The target was large ribosomal subunit protein bL21, from Bacteria.

Target sequence: MAYAIIKTGGKQFRAERGVTLRVPTIVGDAGSKIEFNDVLFGSDGTTVQTGTPMLKGAKVTAEIVKHGLGEKIVVFKFRRRKNYAKKQGHRQAFTEVRINDVTLG

Starting minibinder sequence: SFRRFFERLFRRLGVEDPEIQVDIILMMVEASGNRGFIAAAARLKRRMDREVAAAAGDDARVDRVHERYKNLLIALYDRYMQ

Nothing here rests on a binding experiment: the structures and the outcomes were all computed.

The first mutant combined I20R and I24W in the binder's second helix, and predicted binding was far weaker. In the starting design, I20 had rested against target I5, Q12 and F13, and I24 against target I5 and F41. The mutant could not be placed reliably on the target. A charged arginine and a bulky tryptophan probably fitted this largely hydrophobic strand surface poorly, although their effects could not be separated. The starting design remained the parent, the best design so far and the basis for the next mutant.

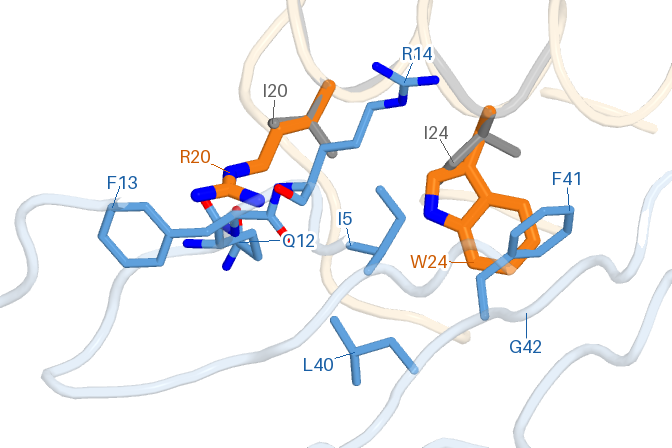
I20R and I24W overlaid on the parent's pose near target I5, Q12, F13 and F41, with old side chains in gray, new ones in orange and target residues in blue. Each close-up shows one of several predicted models, with close polar atoms joined by dashes; the discussion ignores those that don't recur across predictions.

V15N, in the loop between the binder's first two helices, gave a large predicted loss and was dropped. V15 had only grazed target Q12 and L40, yet the asparagine left no well-defined complex. Such light contacts did not explain the result. The valine may have helped to hold the loop in shape in a way that a polar side chain could not.

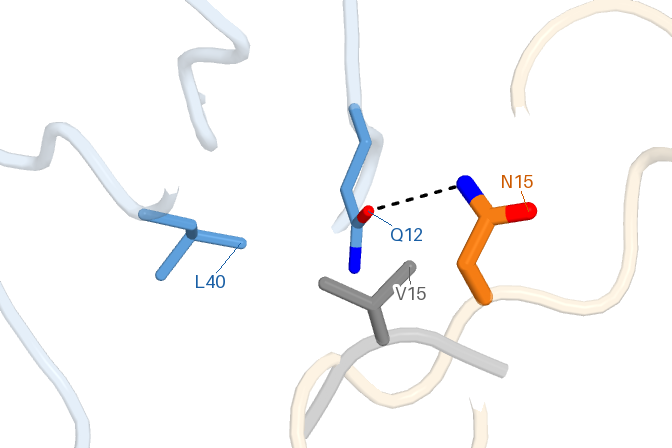
V15N beside target Q12 and L40.

With D17N, M28R and A31S together, the modelled interaction became much weaker. Binder D17 had lain at the edge of target Q12, while in the second helix M28 had covered target F41 and V48, and A31 had met target T46. No dependable binding mode emerged. Burying an arginine against phenylalanine and valine was a plausible cost, but the other mutations could also have contributed, and none was kept.

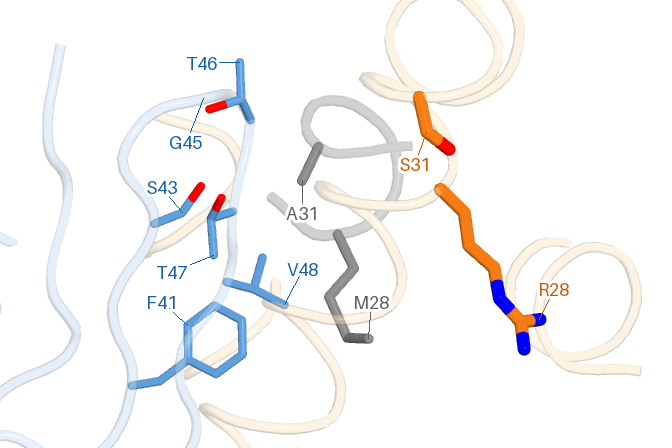
M28R and A31S superimposed on the parent's pose, with target F41, T46 and V48 among the surrounding residues.

The pair L13P and E16D was predicted to impair binding severely, and the parent stood. Binder L13, in the first helix, had nestled against target L40, G51 and P53, whereas loop residue E16 had just brushed target Q12. The mutant's position on the target was uncertain. Proline lacks both leucine's hydrophobic reach and the backbone NH used in helical hydrogen bonds, which made it the likelier cause, though this mutant alone could not show that.

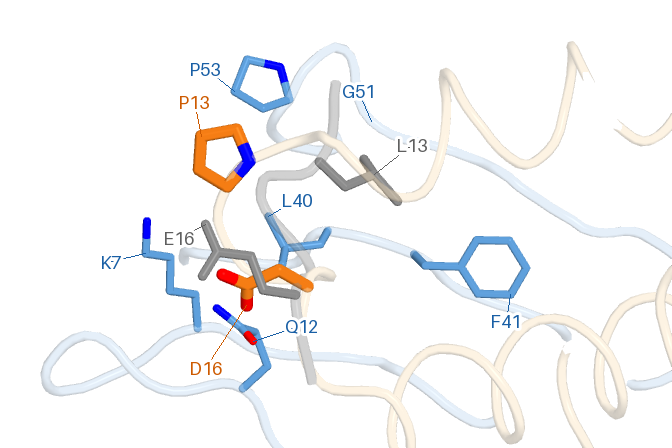
L13P and E16D laid onto the parent's pose near target Q12, L40, G51 and P53.

R12N with D23V left predicted binding about the same and was not adopted. Binder R12 had hydrogen-bonded to target T50 and the backbone of G51 while leaning on T52; the shorter asparagine only skimmed target P53. At binder position 23, valine lay against target R14 as aspartate had. Elsewhere, binder M27 gained target G42 and lost R14, while binder L13 and I20 lost their packing with target P53 and F13, respectively. The arginine's hydrogen bonds seemed dispensable here, unless the valine had compensated for them.

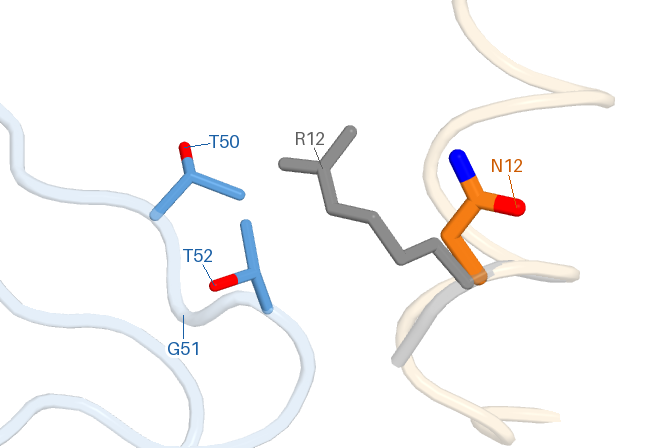
R12N alongside target T50, G51 and T52.

A31L on its own made the modelled interaction far weaker and was rejected. Binder A31 had sat against T46 in a target loop, and with leucine there was no convincing placement of the binder. The second helix apparently passed close enough to this loop to admit a methyl group but not a large branched side chain.

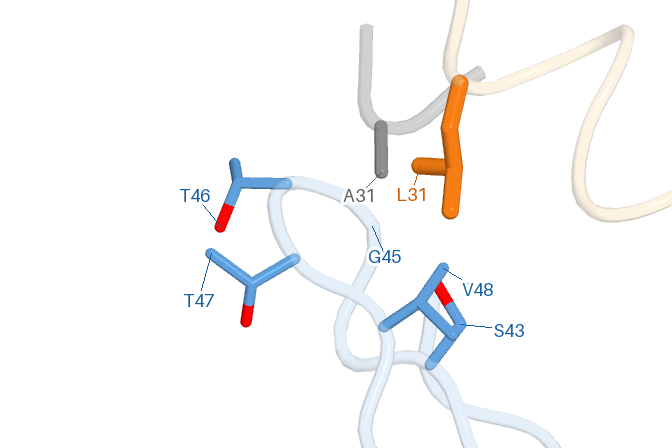
A31L with target S43, G45, T46, T47 and V48.

A large predicted loss followed from R12T and M27W, so the parent was unchanged. The mutations removed the binder arginine that had bonded to target T50 and G51, along with the methionine that had stretched across target Y3, I5, R14 and F41. The resulting complex was too uncertain to read. Since a mutant lacking R12 had already been tolerated, suspicion fell more on the rigid, bulky tryptophan, although threonine also tends to be unfavorable in a helix.

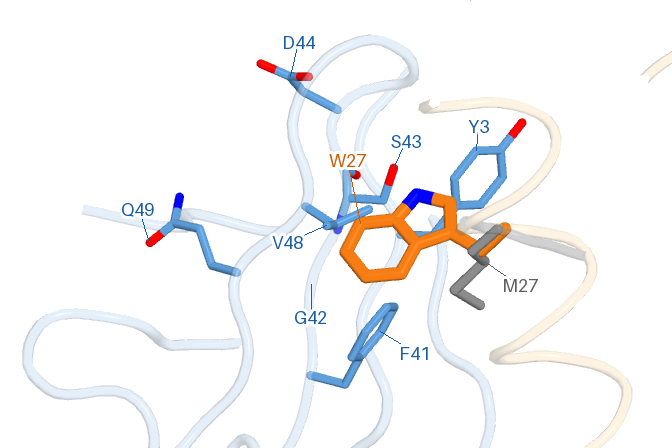
M27W overlaid on the parent's pose, with target residues including Y3, F41, S43 and V48.

Predicted binding was also much weaker for the combination of L9R, I20H and M28W, which was discarded. Binder L9 had contacted target T50, I20 the patch around target I5 and F13, and M28 target F41 and V48. No trustworthy arrangement was found for the mutant. Adding charge, polarity and bulk at once probably disrupted the hydrophobic face shared by the two helices, but no single mutation could be blamed.

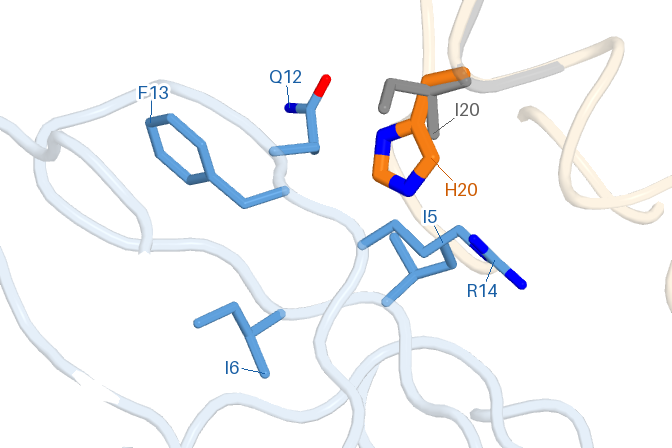
I20H placed in the parent's pose beside target I5, I6, Q12, F13 and R14.

E16D alone was predicted to improve binding, and this mutant became the parent. Where the glutamate had scarcely reached target Q12, binder D16 hydrogen-bonded to it through both side chain and backbone, and the backbone of binder D17 joined in. Packing of binder D23 on target R14 and of binder M27 on target I5 was lost. The shorter acid seemed to let the loop settle against the glutamine's amide. The result also pointed to L13P as the damaging half of the earlier pair.

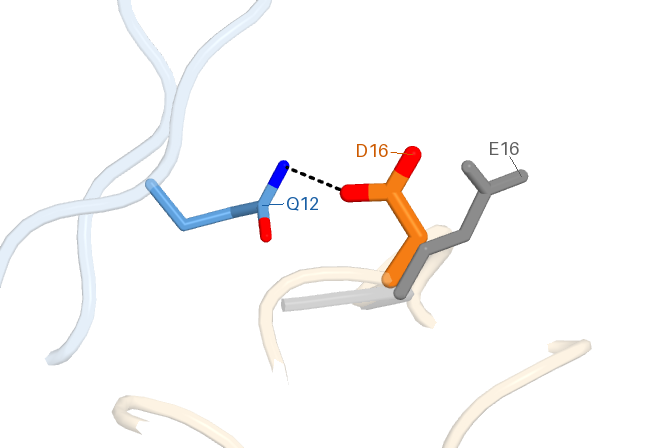
E16D next to target Q12.

R12Q and M27G together brought a predicted gain and were both carried forward. The binder's new glutamine kept the hydrogen bond to the backbone of target G51 and the contact with T52, but not the bond to T50. Binder M27 had pressed on target Y3, R14, F41 and S43, whereas glycine only lightly met Y3 and V48. Binder D23 gained a backbone hydrogen bond to target Y3. Target T50 changed binder partners from L9 to L13, and target V48 from M28 to A31, while binder E30 eased off target G45. Removing the methionine may have let the second helix seat more favorably, but neither mutation was tested alone.

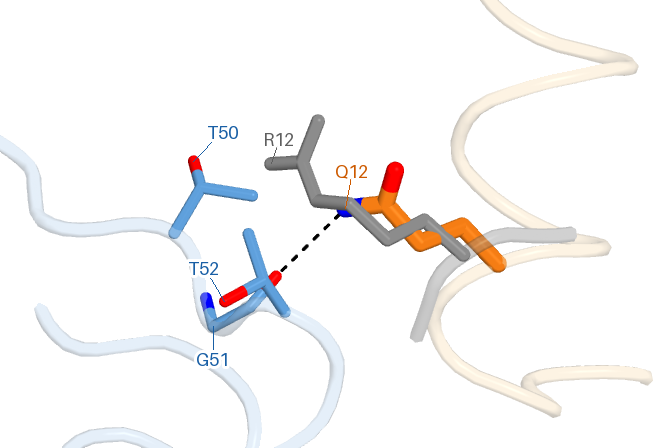
R12Q near target T50, G51 and T52.

The modelled interaction grew stronger with the binder mutations Q12R, Q21M and M28F, which gave the next parent. The restored arginine recovered its hydrogen bond to target T50 and kept the contacts with G51 and T52. Binder M28 had been packing only against target F41, but F28 spanned F41, V48 and T50. Binder L9 took target T50 back from L13, and binder A31 loosened from target V48. Position 21 had no lasting contact with the target before or after. An aromatic ring plausibly covered this strand surface better than methionine, though the credit belonged to the set as a whole.

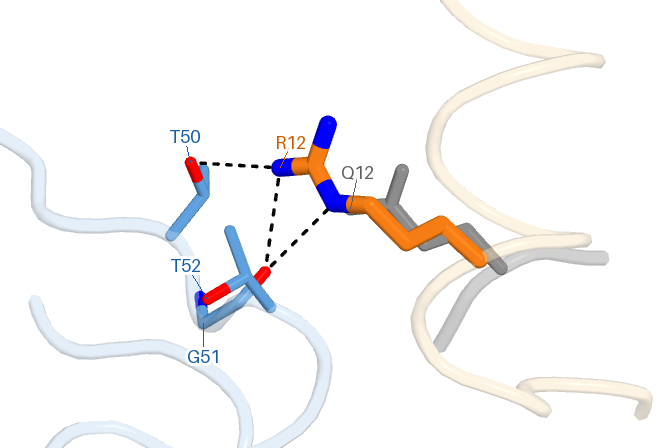
Binder mutation Q12R with target T50, G51 and T52.

D16S, I20A and F28M produced a large predicted loss and were not retained. In the parent, binder D16 had hydrogen-bonded to target Q12, I20 had covered target I5, Q12 and F13, and F28 had bridged target F41, V48 and T50. With smaller side chains at all of these positions, the binder had no clear docking position. The likely cost was a combined loss of polar anchoring and hydrophobic burial.

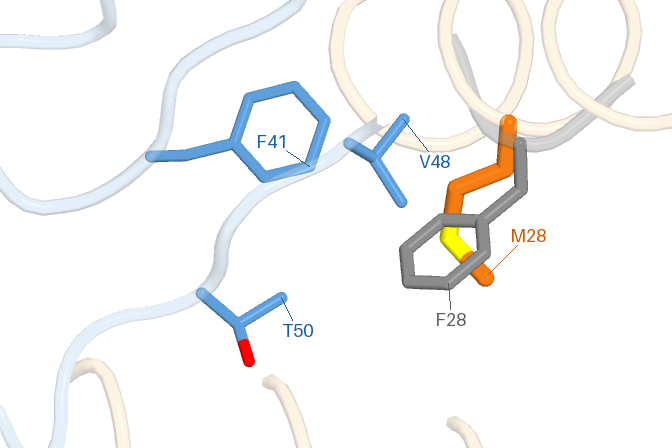
F28M superimposed on the parent's pose against target F41, V48 and T50.

For D16I with G27V, predicted binding was far weaker, and the parent was kept. Isoleucine, which has no polar side-chain group, stayed only in glancing contact with target Q12, and the hydrogen bonds to that residue from binder positions 16 and 17 disappeared. V27 did pack against target Y3 and F41, more closely than glycine had. However, binder D23 lost its backbone bond to target Y3, and binder F28 lost target T50. The valine may have propped the helix away while the isoleucine released the loop; in any case, the added packing did not make up for what was lost.

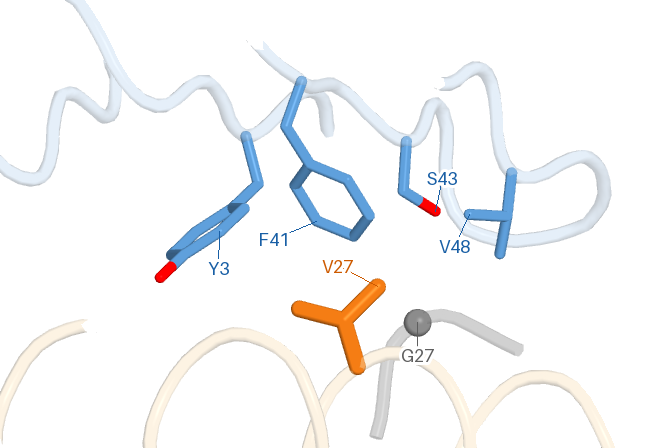
G27V among target Y3, F41, S43 and V48.

A60E, in the binder's fourth helix, made no appreciable difference to predicted binding and was set aside. The alanine had had no consistent partner on the target, and the glutamate merely brushed target F76. This position seemed too peripheral for the added charge to matter.

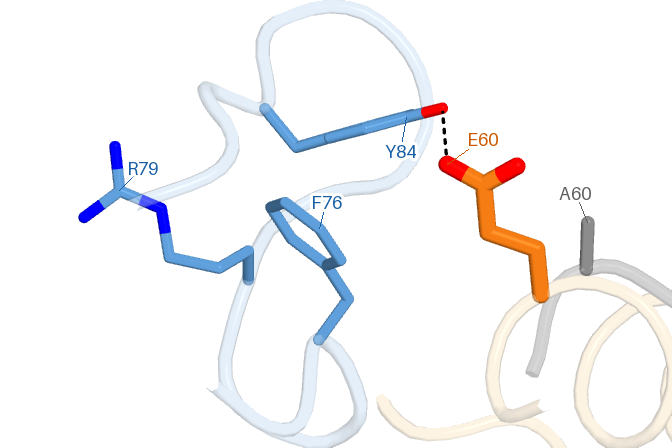
A60E with target F76, R79 and Y84.

The modelled interaction was essentially unchanged by E30A, so the parent kept its glutamate. Binder E30 had made only faint contact with target G45, and alanine sat more snugly against that loop residue. The acid was apparently not needed, and the small gain in packing brought no evident benefit.

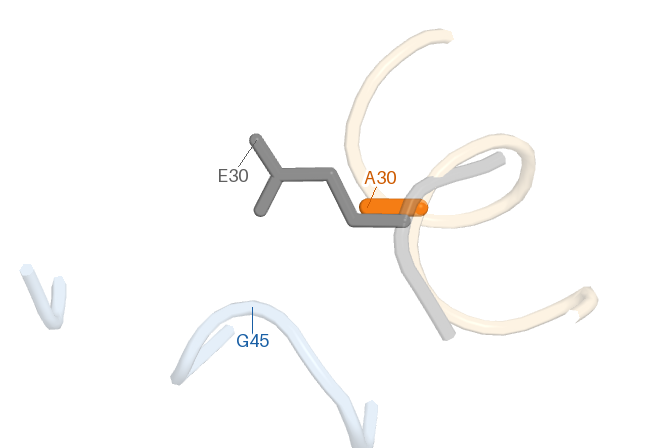
E30A beside target G45.

Combining L9F, E30A and A31L was predicted to impair binding greatly, and the mutant was discarded. Binder F9 still lay on target T50, but A30 had no stable contact, and L31 only skirted target T46, T47 and V48, much as alanine had. Binder R12, though not mutated, lost its hydrogen bonds to target T50 and G51 and its contact with T52. E30A had been neutral alone and A31L harmful in an earlier parent, so the leucine was a reasonable suspect. The larger ring at position 9 might also have displaced the nearby arginine.

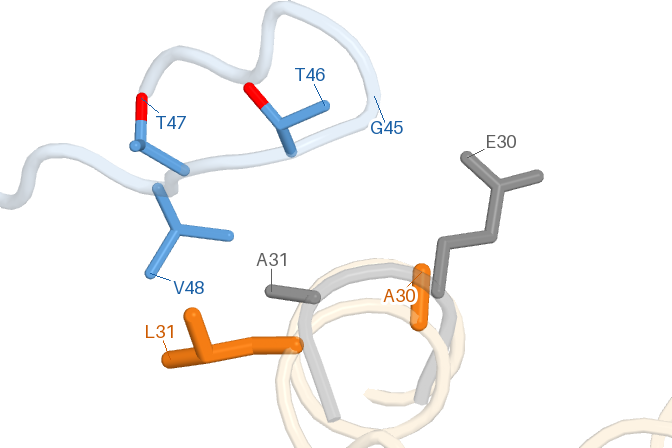
A31L and E30A near target G45, T46, T47 and V48.

The best design overall was the parent produced by Q12R, Q21M and M28F. It differed from the start by E16D, Q21M, M27G and M28F, with position 12 back to arginine. Its predicted binding was far stronger than that of the starting design, and its interface was modelled with confidence.

Final sequence: SFRRFFERLFRRLGVDDPEIMVDIILGFVEASGNRGFIAAAARLKRRMDREVAAAAGDDARVDRVHERYKNLLIALYDRYMQ

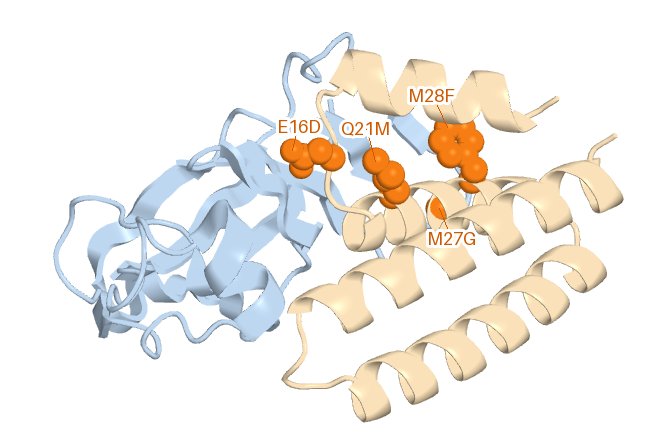
The whole final complex, with the target in pale blue, the binder in pale orange and side chains that differ from the start as orange spheres.

The predictions favored a binder that laid a hydrophobic face across the target's strands: isoleucines at binder positions 20 and 24 over target I5, F13 and F41, and phenylalanine at 28 over target F41, V48 and T50. Leucines extended this face, with binder L9 on target T50 and binder L13 on target L40, G51 and P53. These preferences were inferred from contacts and combined mutations. Among the surrounding polar contacts, the best supported was aspartate at binder position 16, which held target Q12 together with the loop backbone. Binder position 12 suited arginine or glutamine, either of which reached the backbone of target G51. Binder D23 supplied a backbone hydrogen bond to target Y3 and a salt bridge to target R14, although an early mutant had tolerated replacing both R12 and D23.

The predictions also favored small residues where the second helix ran close to the target, with glycine at binder position 27 and alanine at 31, while positions 30 and 60 were indifferent to the single mutations tried. They argued against proline at 13, asparagine at 15 and leucine at 31. Less directly, they argued against bulk at 27, giving up the hydrogen bonds at 16, and bringing charge or tryptophan into the hydrophobic face.